Designing an antibody against an M67 family metallopeptidase

The target was an M67 family metallopeptidase from a Planctomycetota bacterium, possibly just one domain of the protein. Its site combined helical surface, strand edges and loops. All structures and outcomes here were computed, and no affinity was measured.

Target sequence: MLEVARSIYEEMVAHAERAYPDECCGVMVGRLLGETNRVERIFEAANVAEVRRRDRFEMDPGGILVADGWARANGMDVVGFYHSHPDHPPVPSATDNERARPGFHDGYSFLILSIQKGKHAGGRSWTLSGDRLADEPLQIVAGR

Starting antibody Fv: VH: EVQLVESGGGLVQPGGSLRLSCAASGFTLYLYAIHWVRQAPGKGLEWVASINSFRGKTYYADSVKGRFTISADTSKNTAYLQMNSLRAEDTAVYYCAREDPYNGFDYWGQGTLVTVSS VL: DIQMTQSPSSLSASVGDRVTITCRASQSINNYLAWYQQKPGKAPKLLIYSADDLQSGVPSRFSGSRSGTDFTLTISSLQPEDFATYYCQQRYSKPITFGQGTKVEIK

Structure prediction before any mutation:
């Protein structure tokens, strides 16, 4: 399950809306609490895809390094990644499934934000089950 | 440049222990998985263990489960294989290898020989 | 566990020959198949990843192909430096498994 405060969810939405019509991506940092990934902070990452940025992304490895460094310094972990689907539903593409690798990406949450005509149209969270991404509960919690 | 250097091999009695090290340079461990692969004299390659440094997730071949422990120290950019309750059939050259999520085991160390003999 | 059945176990060939080595997975592994070259006293070297992608710095005479669970390594024109043992490997699931190897010897 992915748990995220509304303010943090809105940060990711704002990033996705600014990047429209391109896909955006970033790193979710927080705490692993049993089967729940709780997001405490996000780090925007550069989309370094060279071709068809509207329907694919490639996260700059430097962004992952920065997020992990901060997480370790604060007693936290990288808990997942987010990206946007401009004008598409918040469902994994074939490319998304290919890039989620068993043995590397197990236990991460993959949040996909749908941005329809430049506006947030929904979000769904996914996790690896075998060799493909499966739906997981997303819980957006009110303030603290 | 990417390099992996194994150390800690040697001669040990059955039932003994050894700790192998895999010192990495030219890359940061946590983006990759580290594997130990062994090769008995005149035999093929056998996967032994792996660690994804994120969350410390570890995996073992059935032949070593409960006896061997893989670990990593990201501050030293080094992976380890603690081998306990060694048996004659553990005699092999032990390689460490880096696994990129997409490109396979793209860099290997030179190997370190472990001999388990009375 | 996924078994990798590699054939032949050895072959003899001359410089310039076309060499084909096959590997069969006991179940689907998608394209998570790699090929390695190993010379005596040396570590394995990655040649092909994702069944048919050539690793950087590997000569173009090496190629890989896939048909279902059957995988092939081809050397289009064997060179003196290609006499070695070749292994296939699946990375689809743990335990990671290798084929038993194919020794390519000079005729």
């Amino acid at each position: 399950m992915l748990e995220v405060a509304r303010s943090i969810y809105e940060e990711m939405v704002a990033h996705a809306e600014r990047a429209y019509p391109d896909e955006c991506c970033g790193v979710m940092v927080g705490r692993l609490l049993g089967e729940t990934n709780r997001v405490e902070r996000i780090f925007e990452a550069a989309n370094v895809a060279e071709v068809r940025r509207r329907d694919r992304f490639e996260m700059d490895p430097g962004g992952i390094l920065v997020a992990d460094g901060w997480a370790r310094a604060n007693g936290m972990d990288v808990v997942g990644f987010y990206h946007s689907h401009p004008d598409h539903p918040p469902v994994p593409s074939a490319t998304d499934n290919e890039r989620a690798r068993p043995g590397f990406h197990d236990g991460y949450s993959f949040l996909i934000l749908s941005i329809q005509k430049g506006k947030h149209a929904g979000g769904r969270s996914w996790t690896l089950s075998g060799d493909r991404l499966a739906d997981e509960p997303l819980q957006i919690v009110a303030g603290r | 440049e990417v390099q992996l250097v194994e150390s800690g091999g040697g001669l040990v009695q059955p039932g003994g222990s050894l700790r192998l090290s895999c010192a990495a340079s030219g890359f940061t461990l946590y983006l990759y998985a580290i594997h130990w692969v062994r090769q008995a004299p005149g035999k093929g390659l056998e996967w032994v263990a792996s660690i994804n440094s994120f969350r410390g997730k570890t995996y073992y071949a059935d032949s070593v489960k409960g006896r061997f422990t893989i670990s990593a120290d990201t501050s030293k950019n080094t992976a380890y294989l603690q081998m306990n309750s060694l048996r004659a059939e553990d005699t092999a050259v032990y390689y460490c290898a880096r696994e990129d999520p997409y490109n396979g085991f793209d860099y290997w160390g030179q190997g370190t020989l472990v001999t388990v003999s009375s | 566990d996924i078994q990798m059945t590699q054939s032949p176990s050895s072959l003899s060939a001359s410089v310039g020959d076309r060499v084909t080595i096959t590997c069969r997975a006991s179940q689907s592994i998608n394209n998570y198949l790699a090929w390695y070259q190993q010379k005596p006293g040396k570590a394995p070297k990655l040649l092909i990843y994702s069944a048919d992608d050539l690793q950087s710095g590997v000569p173009s005479r090496f190629s890989g192909s896939r048909s279902g669970t059957d995988f092939t390594l081809t050397i289009s024109s064997l060179q003196p430096e290609d006499f070695a043992t070749y292994y296939c490997q699946q990375r689809y699931s743990k335990p990671i498994t290798f084929g038993q190897g194919t020794k390519v010897e000079i005729k």

Numbering runs sequentially along each chain. Antibody residues carry VH or VL, and all others belong to the target. Initially, CDR-H1 lay against the helix bearing Ile64, Leu65 and Asp68, CDR-H2 reached Val78 and Tyr108, and CDR-H3 met Arg101 and Phe104 in a loop. Each candidate was built on the current lead and compared with it.

Following VH Pro101Leu/VL Tyr32Trp, the complex was predicted to be less stable. VH Pro101 had packed on Phe104 and hydrogen-bonded through its backbone to Arg101, against which VL Tyr32 also lay. The candidate could not be placed reliably, leaving the cause unknown, and was dropped.

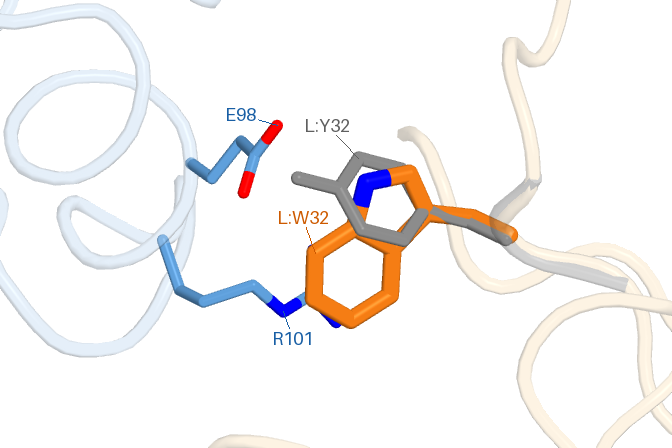
VL Tyr32Trp laid onto the earlier pose near Glu98 and Arg101, with the old side chain gray, the new one orange and target residues blue. Only one of the repeated predictions is pictured each time, with dashes for its possible hydrogen bonds; the discussion ignores those that don't recur across predictions.

VH Phe54Ile/VH Asp100Glu/VH Tyr102Phe raised the possibility of an affinity loss in the model. VH Phe54 had rested on Val78 and Tyr108, VH Asp100 had grazed Phe104, and VH Tyr102 had packed on Arg99 and Arg101, hydrogen-bonding to the Arg99 backbone. Losing the tyrosine hydroxyl may have mattered, but no dependable pose emerged to check this.

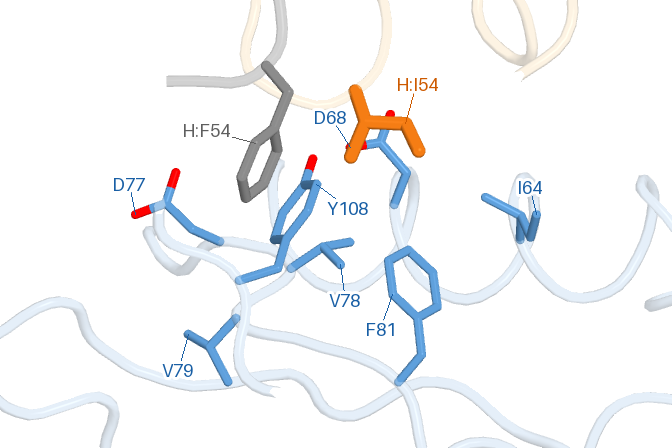
VH Phe54Ile with Ile64, Val78 and Tyr108.

The VH Tyr30Met/VH Phe54Val/VH Asp100Ile candidate's predicted engagement with the target faded. It gave up the rings that had covered Leu65 and Asp68 (VH Tyr30) and Val78 and Tyr108 (VH Phe54). Its position was again uncertain, and the starting design remained the current lead.

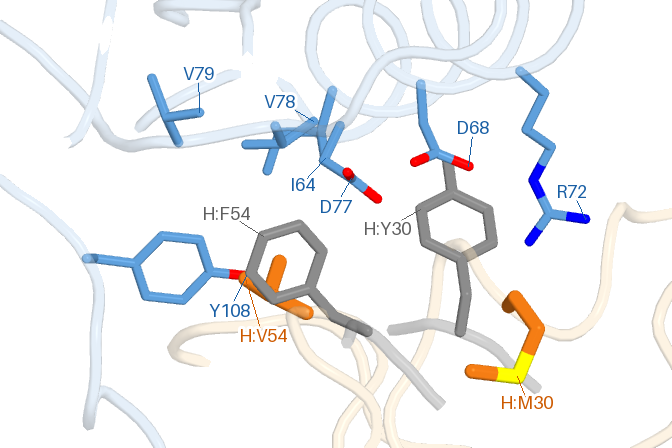
VH Phe54Val/VH Tyr30Met with Asp68, Val78 and Tyr108.

VH Tyr30Arg/VH Phe54Met/VL Tyr32Trp probably improved binding, by the model's estimate. VH Arg30 formed a salt bridge with Asp68, where tyrosine had only packed, although it also lay against the like-charged Arg72. VH Met54 traded Val78 and Tyr108 for Asp68, and the larger ring of VL Trp32 covered Pro102 as well as Arg101. Charge pairing and broader packing plausibly outweighed a lost hydrogen bond from VL Asn30 to Asp131. This became the current lead.

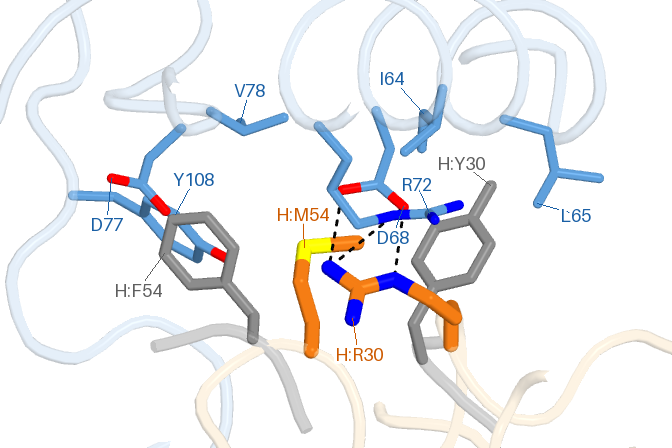
VH Tyr30Arg/VH Phe54Met with Asp68, Arg72 and Val78.

The model suggested that VH Asn52Phe/VH Pro101Leu/VL Arg91Tyr left affinity higher than before. In CDR-H2, VH Phe52 replaced a hydrogen bond to the Gly103 backbone with packing on Gly103 and Phe104. VH Leu101 kept the Phe104 contact and added packing and a backbone hydrogen bond with Arg101. In CDR-L3, VL Tyr91 also bonded to Arg101 through its backbone, and its neutral side chain presumably relieved the repulsion between two arginines. All three were kept. VH Leu101 and VL Trp32, unfavorable together in the first candidate, thus fitted in a different setting.

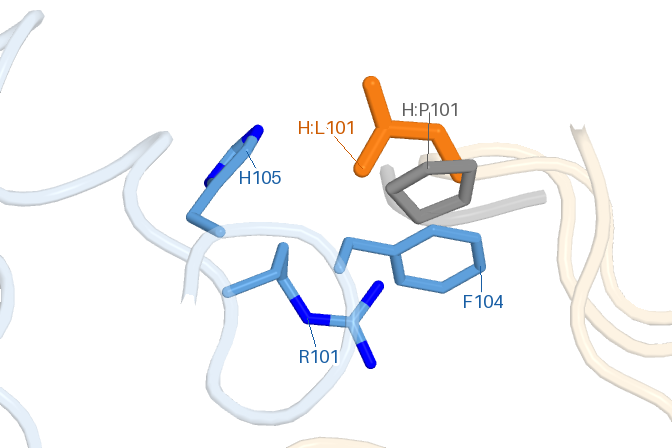
VH Pro101Leu with Arg101, Phe104 and His105.

Following VH Tyr59His/VH Tyr102Ala/VL Tyr92Asn, the modelled complex was far less stable. VH Tyr59 had hydrogen-bonded to Asp106 and the Gly103 backbone, VH Tyr102 had held Arg99 and Arg101, and VL Tyr92 had only brushed Asp131. Shrinking the two well-engaged tyrosines was a plausible cause, though the candidate had no trustworthy pose and was discarded.

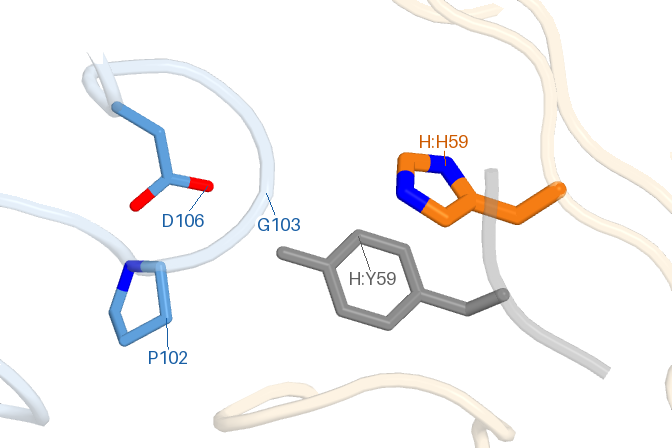
VH Tyr59His with Pro102, Gly103 and Asp106.

For VH Phe52Gly/VL Asn30Leu, the prediction pointed to a possible affinity loss. With no side chain, VH Gly52 left Phe104 and scarcely reached Gly103. VL Leu30 packed on Glu98, which asparagine had only skimmed, and VH Arg30 gained a salt bridge with Asp77. These gains apparently could not replace the ring against Phe104, and the current lead stood.

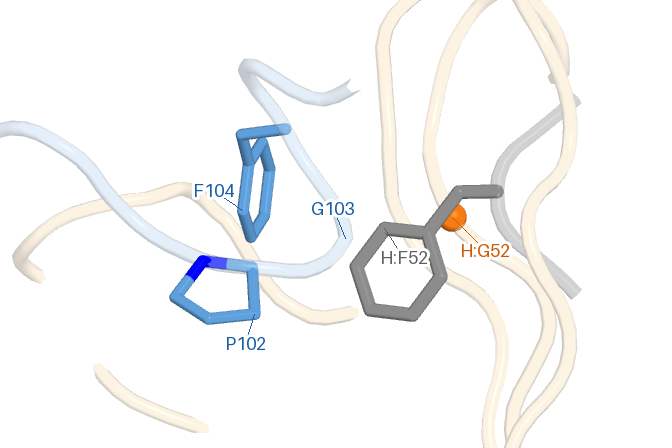
VH Phe52Gly with Pro102, Gly103 and Phe104.

The VH Leu29Ile/VL Tyr92Lys candidate's computed engagement likely intensified. VH position 29 made no lasting target contact with either residue, and VL Lys92, like the tyrosine, hardly met Asp131. Lysine might suit that acidic neighbor, but the contacts did not explain the gain, and VH Tyr102 even lost two of its interactions. Both substitutions were carried forward.

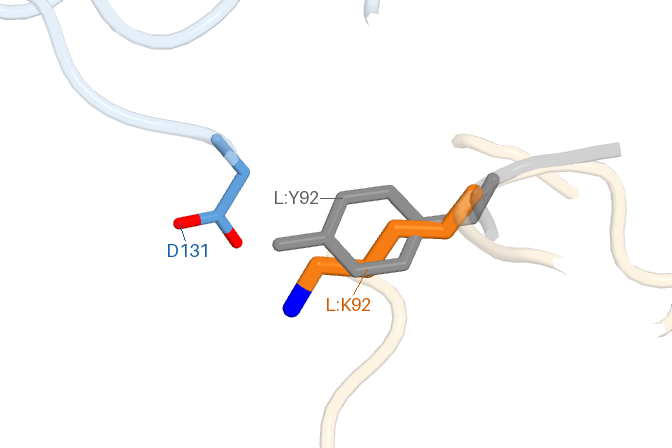
VL Tyr92Lys with Asp131.

VH Arg30Tyr/VH Arg55Val/VL Asn30Arg probably impaired binding severely, according to the model. It removed the partner of Asp68 and also VH Arg55, which had packed on Leu32, Gly107 and Tyr108 and hydrogen-bonded to the backbones of Val78 and Gly107. Valine's short, nonpolar side chain cannot make such bonds. VL Asn30 had been marginal, near Glu98. The candidate could not be positioned with confidence and was set aside.

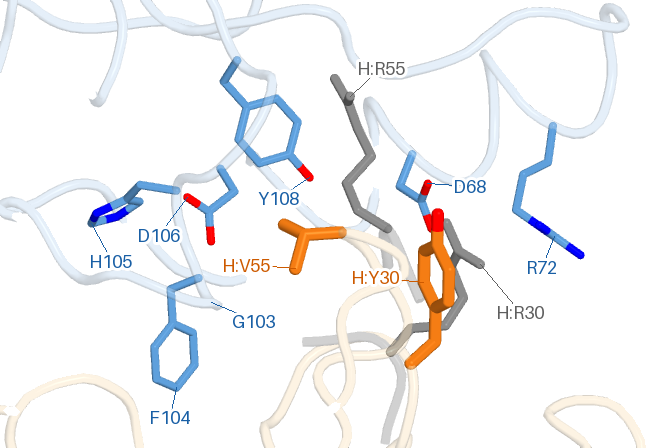
VH Arg55Val/VH Arg30Tyr laid onto the earlier pose with Asp68, Arg72, Asp106 and Tyr108.

The model suggested that VH Tyr59Phe/VH Glu99His lowered affinity. Lacking a hydroxyl, VH Phe59 packed on Pro102 and Gly103 but lost the hydrogen bonds to Gly103 and Asp106. VH His99 still touched Phe104 but gave up glutamate's salt bridge with Arg101. Packing alone seemed a poor replacement for these polar links, and neither substitution was kept.

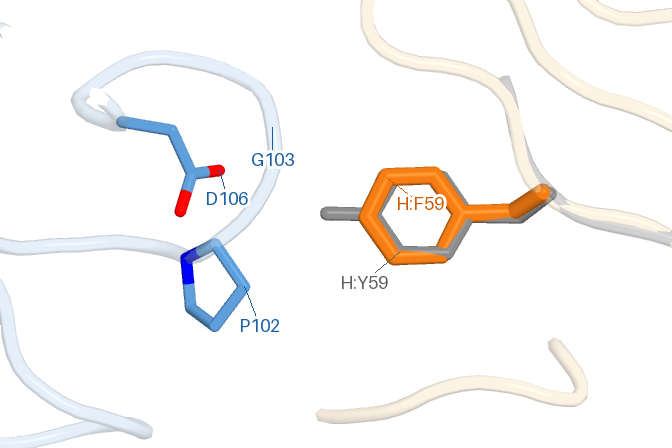
VH Tyr59Phe with Pro102, Gly103 and Asp106.

Following VH Leu101Ser/VL Asn30Leu/VL Tyr91Lys, predicted stability fell. The small VH Ser101 retained Phe104 but let go of Arg101, while VL Lys91 lost the backbone hydrogen bond to that arginine and put a positive charge back nearby. VL Leu30 found no steady partner. A looser hold on Arg101 probably outweighed a new salt bridge from VL Lys92 to Asp131, and the current lead was unchanged.

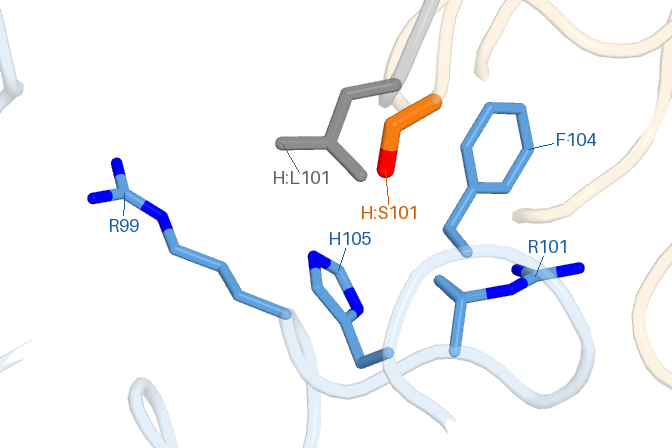
VH Leu101Ser with Arg101, Phe104 and His105.

VH Gly56Asp/VH Lys57Leu was flagged in the model as a possible affinity gain. VH position 56 stayed clear of the target, but VH Leu57 packed on Phe104, whereas lysine had lain on Gly103. The pose shifted, VH Arg55 exchanged its backbone partner Gly107 for Phe104, and CDR-H1 gained packing on Pro61 and Leu65. Leucine suits an aromatic neighbor, though the shift made credit hard to assign. This became the current lead.

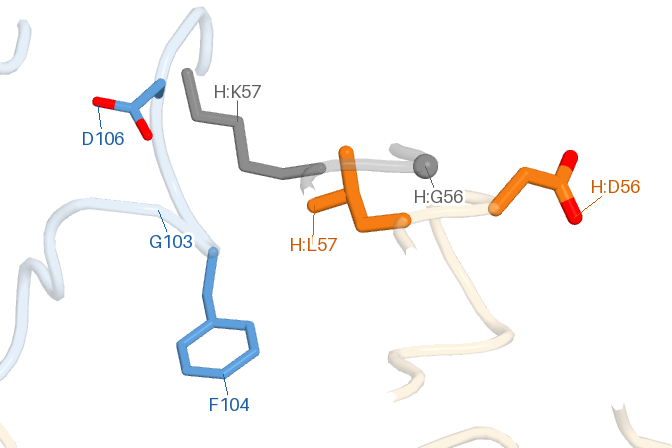
VH Lys57Leu/VH Gly56Asp with Gly103, Phe104 and Asp106.

The VH Thr28Phe/VH Phe52Trp/VL Trp32Asn candidate's predicted engagement remained about steady. VH Phe28 touched Leu65 as threonine had, and VH Trp52 added His105 to the Phe104 contact. VL Asn32 kept a hydrogen bond to the Glu98 backbone but lost tryptophan's packing on Glu98, Arg101, Pro102 and Asp131. Gains and losses may have cancelled, and the current lead was retained.

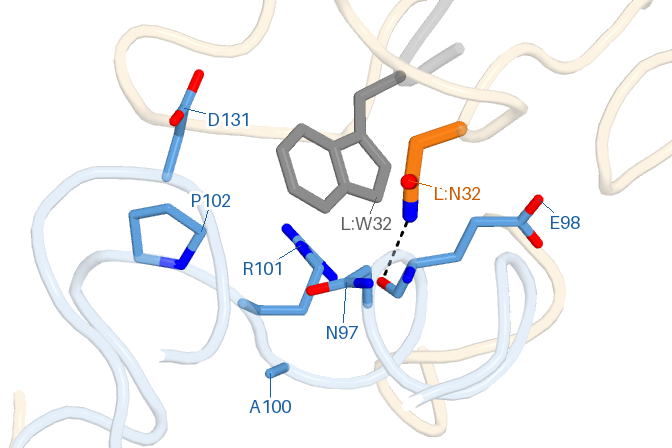
VL Trp32Asn with Glu98, Arg101, Pro102 and Asp131.

VH Leu31Ile/VL Lys92Leu probably improved modelled binding. VH Ile31 covered the same nonpolar patch as leucine, Pro61, Ile64 and Leu65. VL Leu92 gave up the salt bridge that lysine had by then formed with Asp131, but still packed there and reached Pro102 too. VH Tyr59 also gained contact with Phe104. The extra nonpolar packing may have been worth more than the charge pair, and both substitutions were adopted.

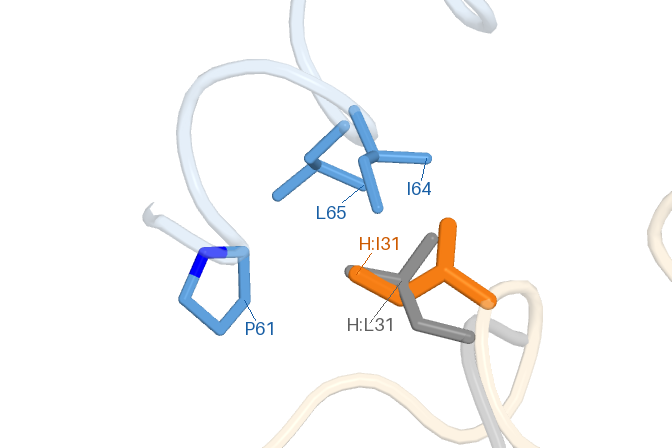
VH Leu31Ile with Pro61, Ile64 and Leu65.

The model suggested that VH Tyr32Phe/VH Gly104Ile/VL Asn30Ser left affinity much lower than before. VH Phe32 settled more firmly on Pro61, but VL Ser30 lost asparagine's restored hydrogen bond to Asp131. The pose shifted, and VH Ala33 and VH Leu57 came off Phe104. VH position 104 had no steady target contact either way, so replacing its flexible glycine may have distorted CDR-H3. The candidate was rejected.

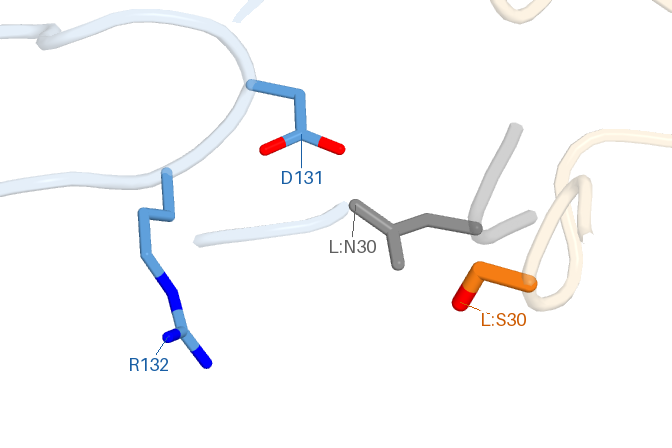
VL Asn30Ser with Asp131 and Arg132.

The best design overall was therefore the one completed by VH Leu31Ile/VL Lys92Leu, predicted to bind far better than the start and with a confidently modelled interface.

Its sequence: VH: EVQLVESGGGLVQPGGSLRLSCAASGFTIRIYAIHWVRQAPGKGLEWVASIFSMRDLTYYADSVKGRFTISADTSKNTAYLQMNSLRAEDTAVYYCAREDLYNGFDYWGQGTLVTVSS VL: DIQMTQSPSSLSASVGDRVTITCRASQSINNWLAWYQQKPGKAPKLLIYSADDLQSGVPSRFSGSRSGTDFTLTISSLQPEDFATYYCQQYLSKPITFGQGTKVEIK

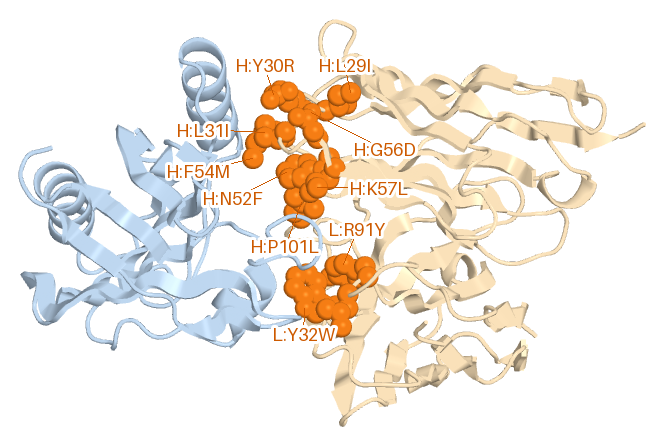
The final complex, with the target pale blue, the antibody pale orange and side chains that differ from the start as orange spheres.

Since substitutions always came in groups, the preferences at individual positions are inferences. The predictions favored surrounding Phe104 with nonpolar and aromatic side chains, notably VH Phe52, VH Leu57 and VH Leu101, with VH Tyr59 adding a hydrogen bond to Gly103. Around Arg101 and Pro102, they favored an acidic partner at VH Glu99 and large neutral residues at VL Trp32, VL Tyr91 and VL Leu92. The helix suited aliphatic packing from VH Ile31 and VH Met54, with VH Arg30 pairing with Asp68. At the edges, VH Arg55 and VL Asn30 supplied hydrogen bonds, and VH Tyr102 covered Arg99.

The predictions argued against small side chains at VH positions 52, 55, 101 and 102, positive charge at VL position 91, loss of the polar groups of VH Tyr59 and VH Glu99, and bulk in place of VH Gly104.